# A Nanobody Against the Acidic Face of an Acyl Carrier Protein

A lone arginine stands out among the aspartates and glutamates of this site on a cyanobacterial acyl carrier protein, beside a small hydrophobic patch. Every structure and binding outcome here is computed, and nothing has been measured.

Target sequence: MGHENNQTKEAIEEWLISYLAENLEMNQDEIDVDIPFDRYGLDSSTAIMMTGDLRDFIGFEIDETLPYDYPTIESLSQYLFDAQNNQSK

Starting nanobody: QVQLVESGGGLVQPGGSLRLSCAASGSLSSISRVGWYRQAPGKQRELVAHISRDGRAHYADSVKGRFTISRDNAKNTVYLQMNSLKPEDTAVYYCNEGELERVGSRMLLFPAGDSWGQGTQVTVSS

Modelled complex:
Amino acid sequence: MGHENNQTKEAIEEWLISYLAENLEMNQDEIDVDIPFDRYGLDSSTAIMMTGDLRDFIGFEIDETLPYDYPTIESLSQYLFDAQNNQSK
Amino acid sequence: QVQLVESGGGLVQPGGSLRLSCAASGSLSSISRVGWYRQAPGKQRELVAHISRDGRAHYADSVKGRFTISRDNAKNTVYLQMNSLKPEDTAVYYCNEGELERVGSRMLLFPAGDSWGQGTQVTVSS
Repeated sequence: MGHENNQTKEAIEEWLISYLAENLEMNQDEIDVDIPFDRYGLDSSTAIMMTGDLRDFIGFEIDETLPYDYPTIESLSQYLFDAQNNQSK
Repeated sequence: QVQLVESGGGLVQPGGSLRLSCAASGSLSSISRVGWYRQAPGKQRELVAHISRDGRAHYADSVKGRFTISRDNAKNTVYLQMNSLKPEDTAVYYCNEGELERVGSRMLLFPAGDSWGQGTQVTVSS
């Protein structure tokens, strides 16, 4: 799913919003892109699982510590958008 | 310390409109989130809407589609436009800064401190 083409920054953000909403059992409009992941009460095992599922979505290897380095949907999505463009070169 | 002062309340008929103002005594851009709250007599204060520094707005279900929160950093003011007012909107309205925390399935804005302004009364009555 999604492996055939590069994702837009917006598509990555939407994926992350949907992922958090589902795993935390929240309505998507409760999720904001500028809120640090730790404010959602996201535990470390869920963050690692999210990184694993995110690899499958974007189609390239990413470090499991990435949500720590880029701790909001906005910052993580920007990083991944930029990183996938470098992969395609 | 940046102080927030509420104004713009009044008496209106059902279906009417009001715009509330939350004026900051200093730079609003130093405040990451501002919320509007309301308290009806004998009830707990409840969050109505909140807005982030970059203008992302969130609303309680009871006001969604009728109220609009906005932020004007140049005027150091946060506004609450209230349309299609109902008697159940009658309350004292307060604004305050705060931080989001998850409580169950909701993100709630908790005030940064226990300090509240005087508020502004909104009364919707025929």

Residues are numbered sequentially along each chain, without antibody numbering. All edits are in the nanobody, and each mutant is compared with the parent sequence, the best design so far.

## The hydrophobic patch and its acidic rim

What does M107I do in CDR3? Predicted binding is sharply reduced. M107 lies against the target's M26, E30, I35 and Y40, and its backbone hydrogen-bonds to E30. The mutant has no reliable pose, perhaps because short, branched isoleucine cannot follow the surface as methionine does.

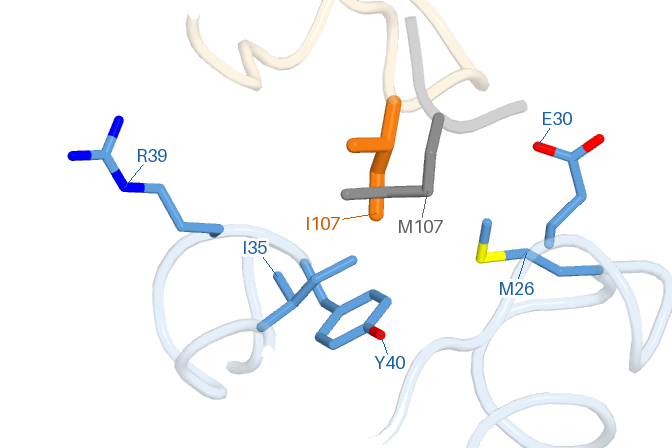
M107I on the parent's pose near M26 and Y40, with the old side chain gray, the new orange and target residues blue. These views use one predicted model apiece and draw its polar contacts as dashes; the discussion ignores those that don't recur across predictions.

How does R56V/S105W fare? It is computed to be strongly unfavorable, and its placement is uncertain. In CDR2, R56 rests on the target's D32 and V33 and forms a salt bridge with D32, which valine cannot do. CDR3's S105 only grazes the target. Either edit could be responsible.

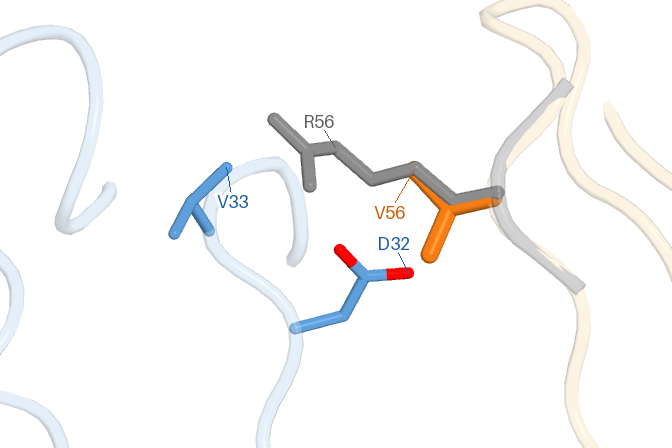
R56V on the parent's pose, near target D32 and V33.

And R56N alone? Predicted binding is greatly reduced, with no dependable pose. Asparagine is polar but short and neutral, suggesting that this parent needs arginine's charge or reach near the target's D32.

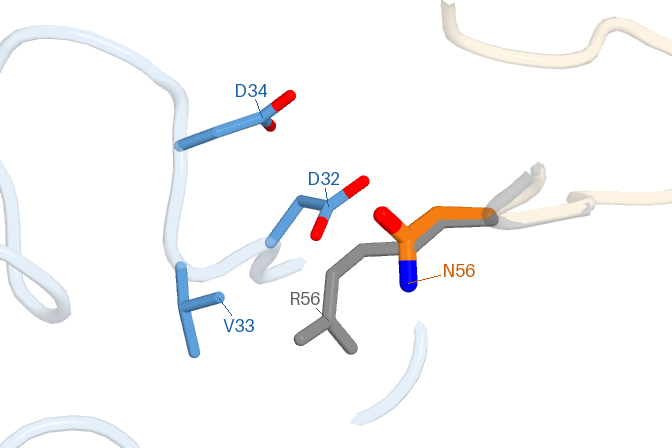
R56N on the parent's pose, beside target D32, V33 and D34.

What follows from R102M/G104S in CDR3? The pair is computed to be very unfavorable. R102 lies across the target's L24, M26 and Y40 and hydrogen-bonds to the backbone of R39 and Y40, while G104 makes no lasting contact. The mutant does not dock convincingly, and lost arginine contacts or a stiffer loop might explain it.

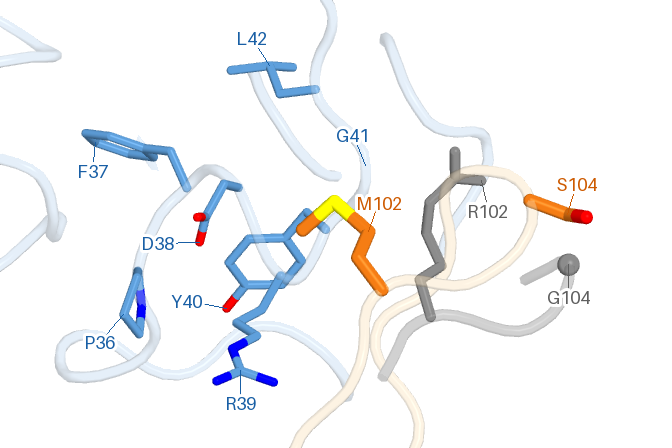
R102M/G104S on the parent's pose, near target R39, Y40 and G41.

## Charges across the CDRs

What about R33K/L100Q/G104S/S105R? Predicted binding is reduced, and the pose is doubtful. CDR1's R33 pairs with the target's D32 and D34, and CDR3's L100 touches I35. Lysine keeps the charge but lacks arginine's broad hydrogen-bonding tip, one possible cause among these edits.

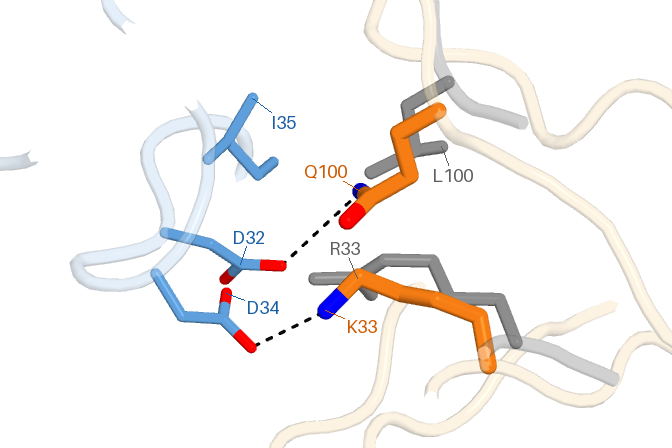
R33K and L100Q near target D32, D34 and I35.

Where does D54R/L100E/E101W/S105K lead? Predicted binding is improved, and this becomes the parent sequence. D54 sat near the target's like-charged D34 and E74, whereas R54 rests on V33. K105 adds a salt bridge to E25, and the nanobody's R53 gains one to D34. W101 trades a salt bridge with the target's R39 for packing against it, and E100 still touches I35, though close to D32's negative charge. Better charge matching overall is plausible, but no edit is isolated.

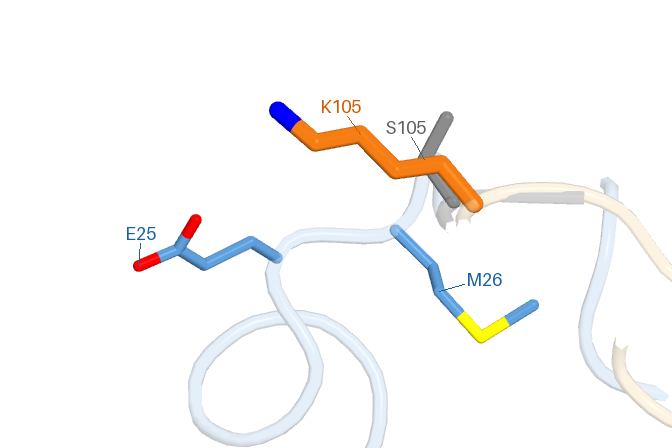
S105K beside target E25 and M26.

How does R33M/E99D compare? It is computed to be highly unfavorable, leaving no trustworthy pose. R33 now pairs with the target's D34 and touches I35, while CDR3's E99 pairs with R39. Removing one charge and shortening the other side chain may disrupt both pairings.

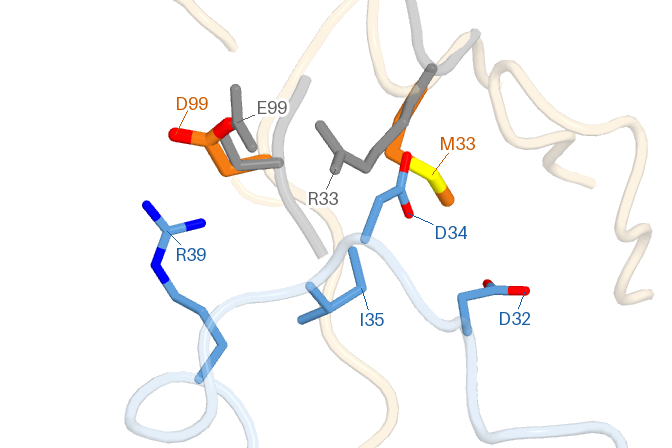
R33M/E99D on the parent's pose, near target D34 and R39.

What happens with R33L/S52R/E100M/M107N? Predicted binding is much reduced, and the model cannot settle on a placement. S52 barely reaches the target's D32, and E100 touches I35. Leucine cannot keep R33's salt bridge, and asparagine puts a polar group against the hydrophobic patch, but the blame cannot be divided.

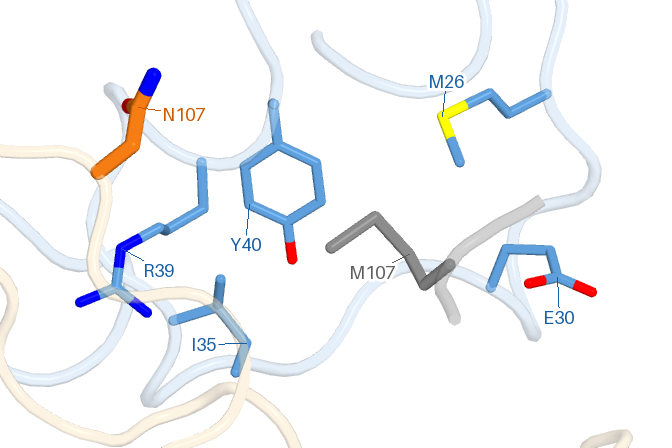
M107N on the parent's pose, near target M26, I35 and Y40.

## Around the target's D29 to D32 stretch

What is the effect of H58L in CDR2? Predicted binding is greatly improved, and the edit is carried forward. Histidine touches the target's E30, while leucine lies against both D29 and E30. It may fit their carbon portions better, although so modest a contact change hardly explains the size of the gain.

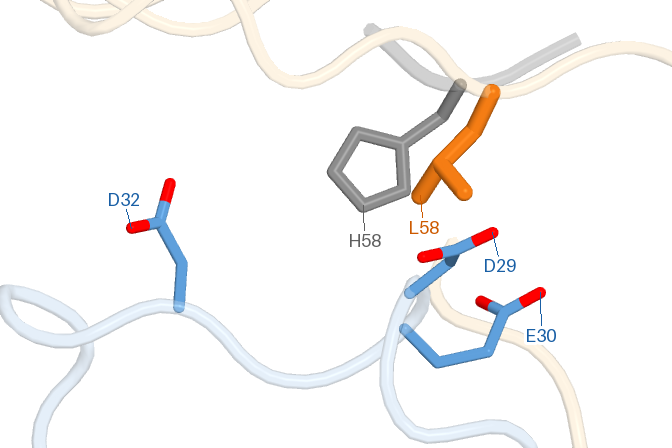
H58L near target D29, E30 and D32.

And W101E/M107F? This mutant is computed to be strongly unfavorable, with no credible pose. Glutamate replaces the ring lying on the target's R39, and rigid phenylalanine replaces methionine on the hydrophobic patch. Since the starting design docks with E101, suspicion leans toward F107.

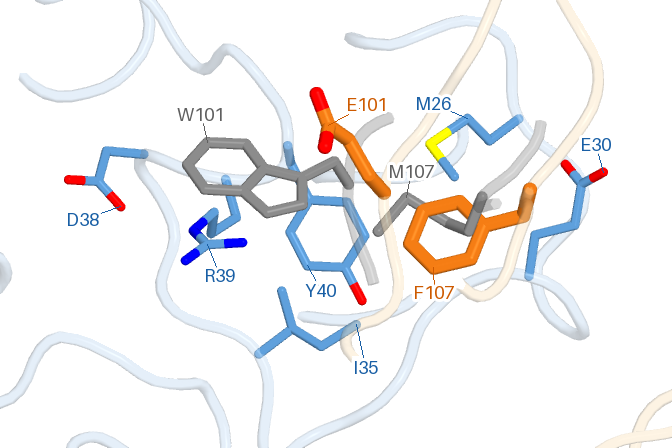
W101E/M107F on the parent's pose, near target M26, R39 and Y40.

What comes of S52R/R106H? Predicted binding is improved, giving a new parent sequence. S52 hydrogen-bonds to the target's D32, whereas R52 forms a salt bridge with it and hydrogen-bonds to the backbone of D29, E30 and I31. H106 packs against and hydrogen-bonds to E30, which R106 only brushes in the parent. Both edits may contribute, even as the nanobody's R56, L58 and E99 lose some packing.

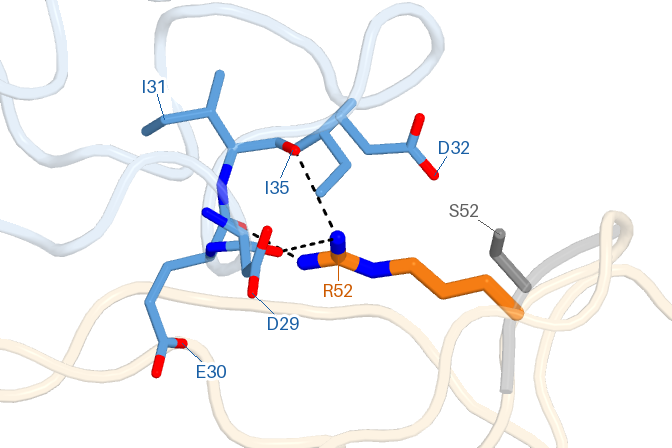
S52R beside target D29, E30, I31 and D32.

How does R52N/R102L/K105I/M107R do? Predicted binding is steeply reduced, and the pose is unreliable. The edits remove R52's network, swap out R102 and put a charge on the target's hydrophobic patch. K105 by now only skims the target, so its replacement seems a less likely cause.

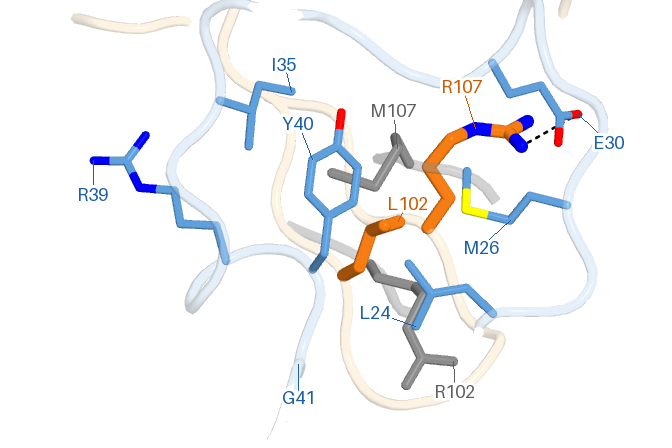
R102L and M107R near target L24, M26 and Y40.

What about R33K/R52N/R56K/E99G? The combination is computed to be very unfavorable and yields no clear pose. Every edited residue forms a salt bridge in the parent: R33 to the target's D32 and D34, R52 to D32, R56 to D29 and E99 to R39. The lysines keep their charge, but asparagine and glycine cannot replace those pairings.

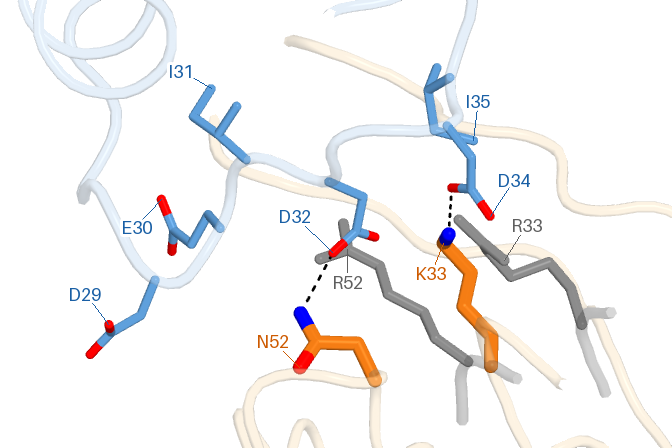
R52N and R33K near target D29, D32 and D34.

What does R52S/W101E/K105P/H106G bring? Predicted binding is heavily reduced, with the placement in doubt. Serine is too short for R52's network, glycine gives up H106's side-chain hold on the target's E30, and W101's packing on R39 goes too. Proline may also reshape CDR3.

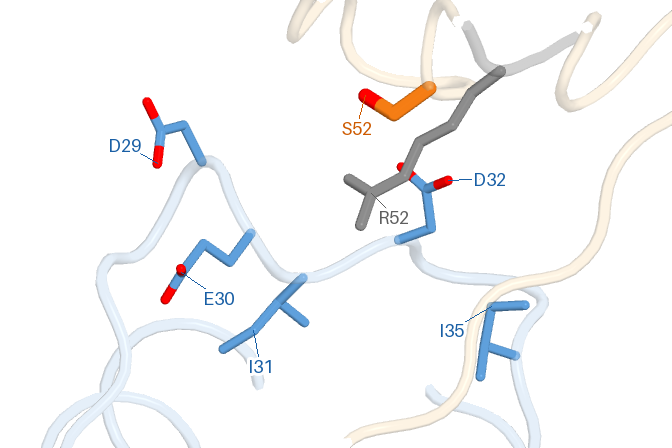
R52S beside target D29, E30, I31 and D32.

## Near the target's D32 and I35

What does E100D change? It is computed to be strongly unfavorable. Aspartate still touches the target's I35, but the nanobody's R52 loses its hydrogen bonds to the backbone of D29, E30 and I31. R54 gains a salt bridge to the target's E74 while nearing its like-charged K9. The shorter side chain may shift how the nanobody sits.

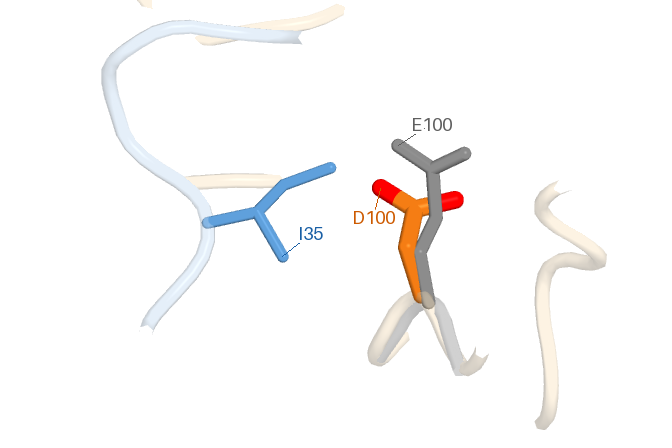
E100D beside target I35.

How does R56N fare in this parent? Predicted binding is essentially unchanged, and the parent sequence stays. The salt bridge to the target's D29 disappears, N56 just grazes D32, and L58 regains contact with E30. The same edit is costly in the starting design, so R52 may have taken over the job of holding D32.

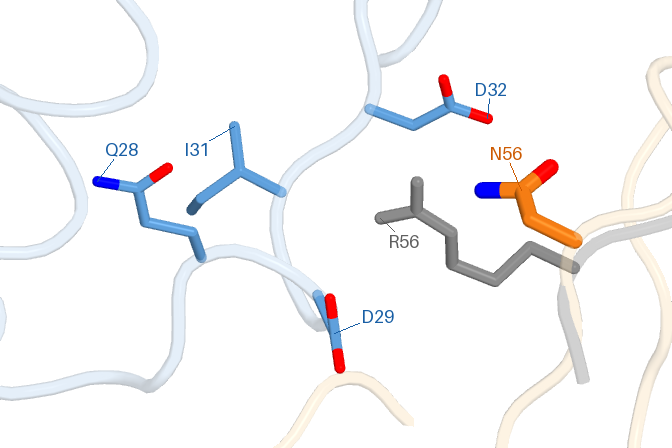
R56N near target D29, I31 and D32.

And R33V/E99Q? Predicted binding is markedly reduced, and no convincing pose emerges. Both replacements are neutral, so neither can keep the salt bridges to the target's D32, D34 and R39. Their separate costs are unknown.

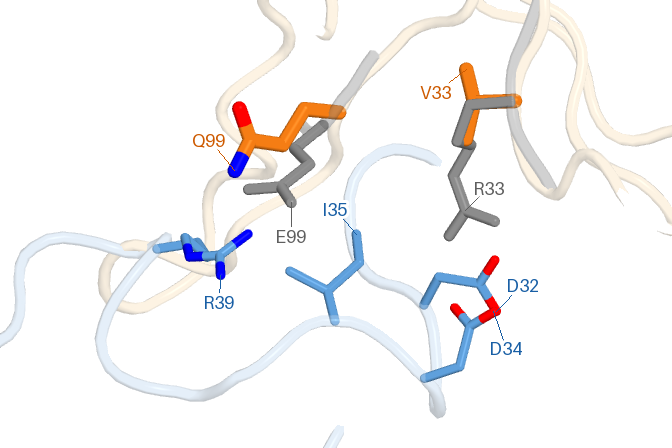
R33V/E99Q on the parent's pose, near target D32, D34 and R39.

## The whole interface

The best design carries S52R/D54R/H58L/L100E/E101W/S105K/R106H. Its interface is confidently modelled, and predicted binding is greatly improved over the start.

Final nanobody: QVQLVESGGGLVQPGGSLRLSCAASGSLSSISRVGWYRQAPGKQRELVAHIRRRGRALYADSVKGRFTISRDNAKNTVYLQMNSLKPEDTAVYYCNEGEEWRVGKHMLLFPAGDSWGQGTQVTVSS

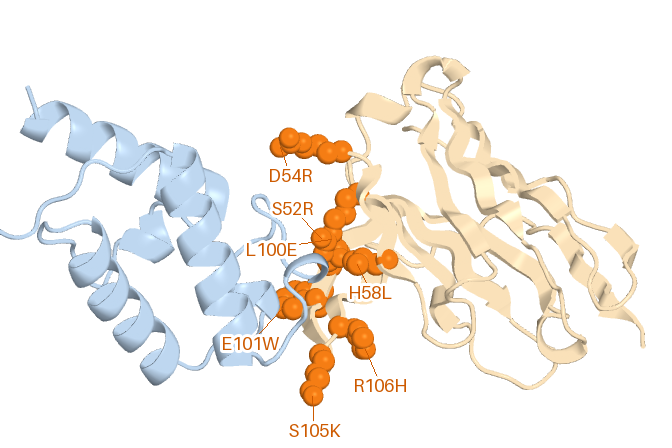
The final complex, with the target pale blue, the nanobody pale orange and changed side chains as orange spheres.

The predictions favor arginines at nanobody positions 33 and 52 facing the target's D32 and D34, glutamate at 99 for the target's R39, and flexible M107 with long R102 over the patch around M26 and Y40. The evidence for positions 33, 52, 99 and 102 comes only from combined edits. Leucine is favored over histidine at 58, and glutamate over aspartate at 100, while W101 and H106 add contacts with the target's R39 and E30.

They argue against branching at 107 and, less directly, against aromatic or polar residues there and against shortening or neutralizing the central charged side chains. Arginine at 56 matters in the starting design but appears dispensable in the final one, so a contact's predicted worth depends on its neighbors.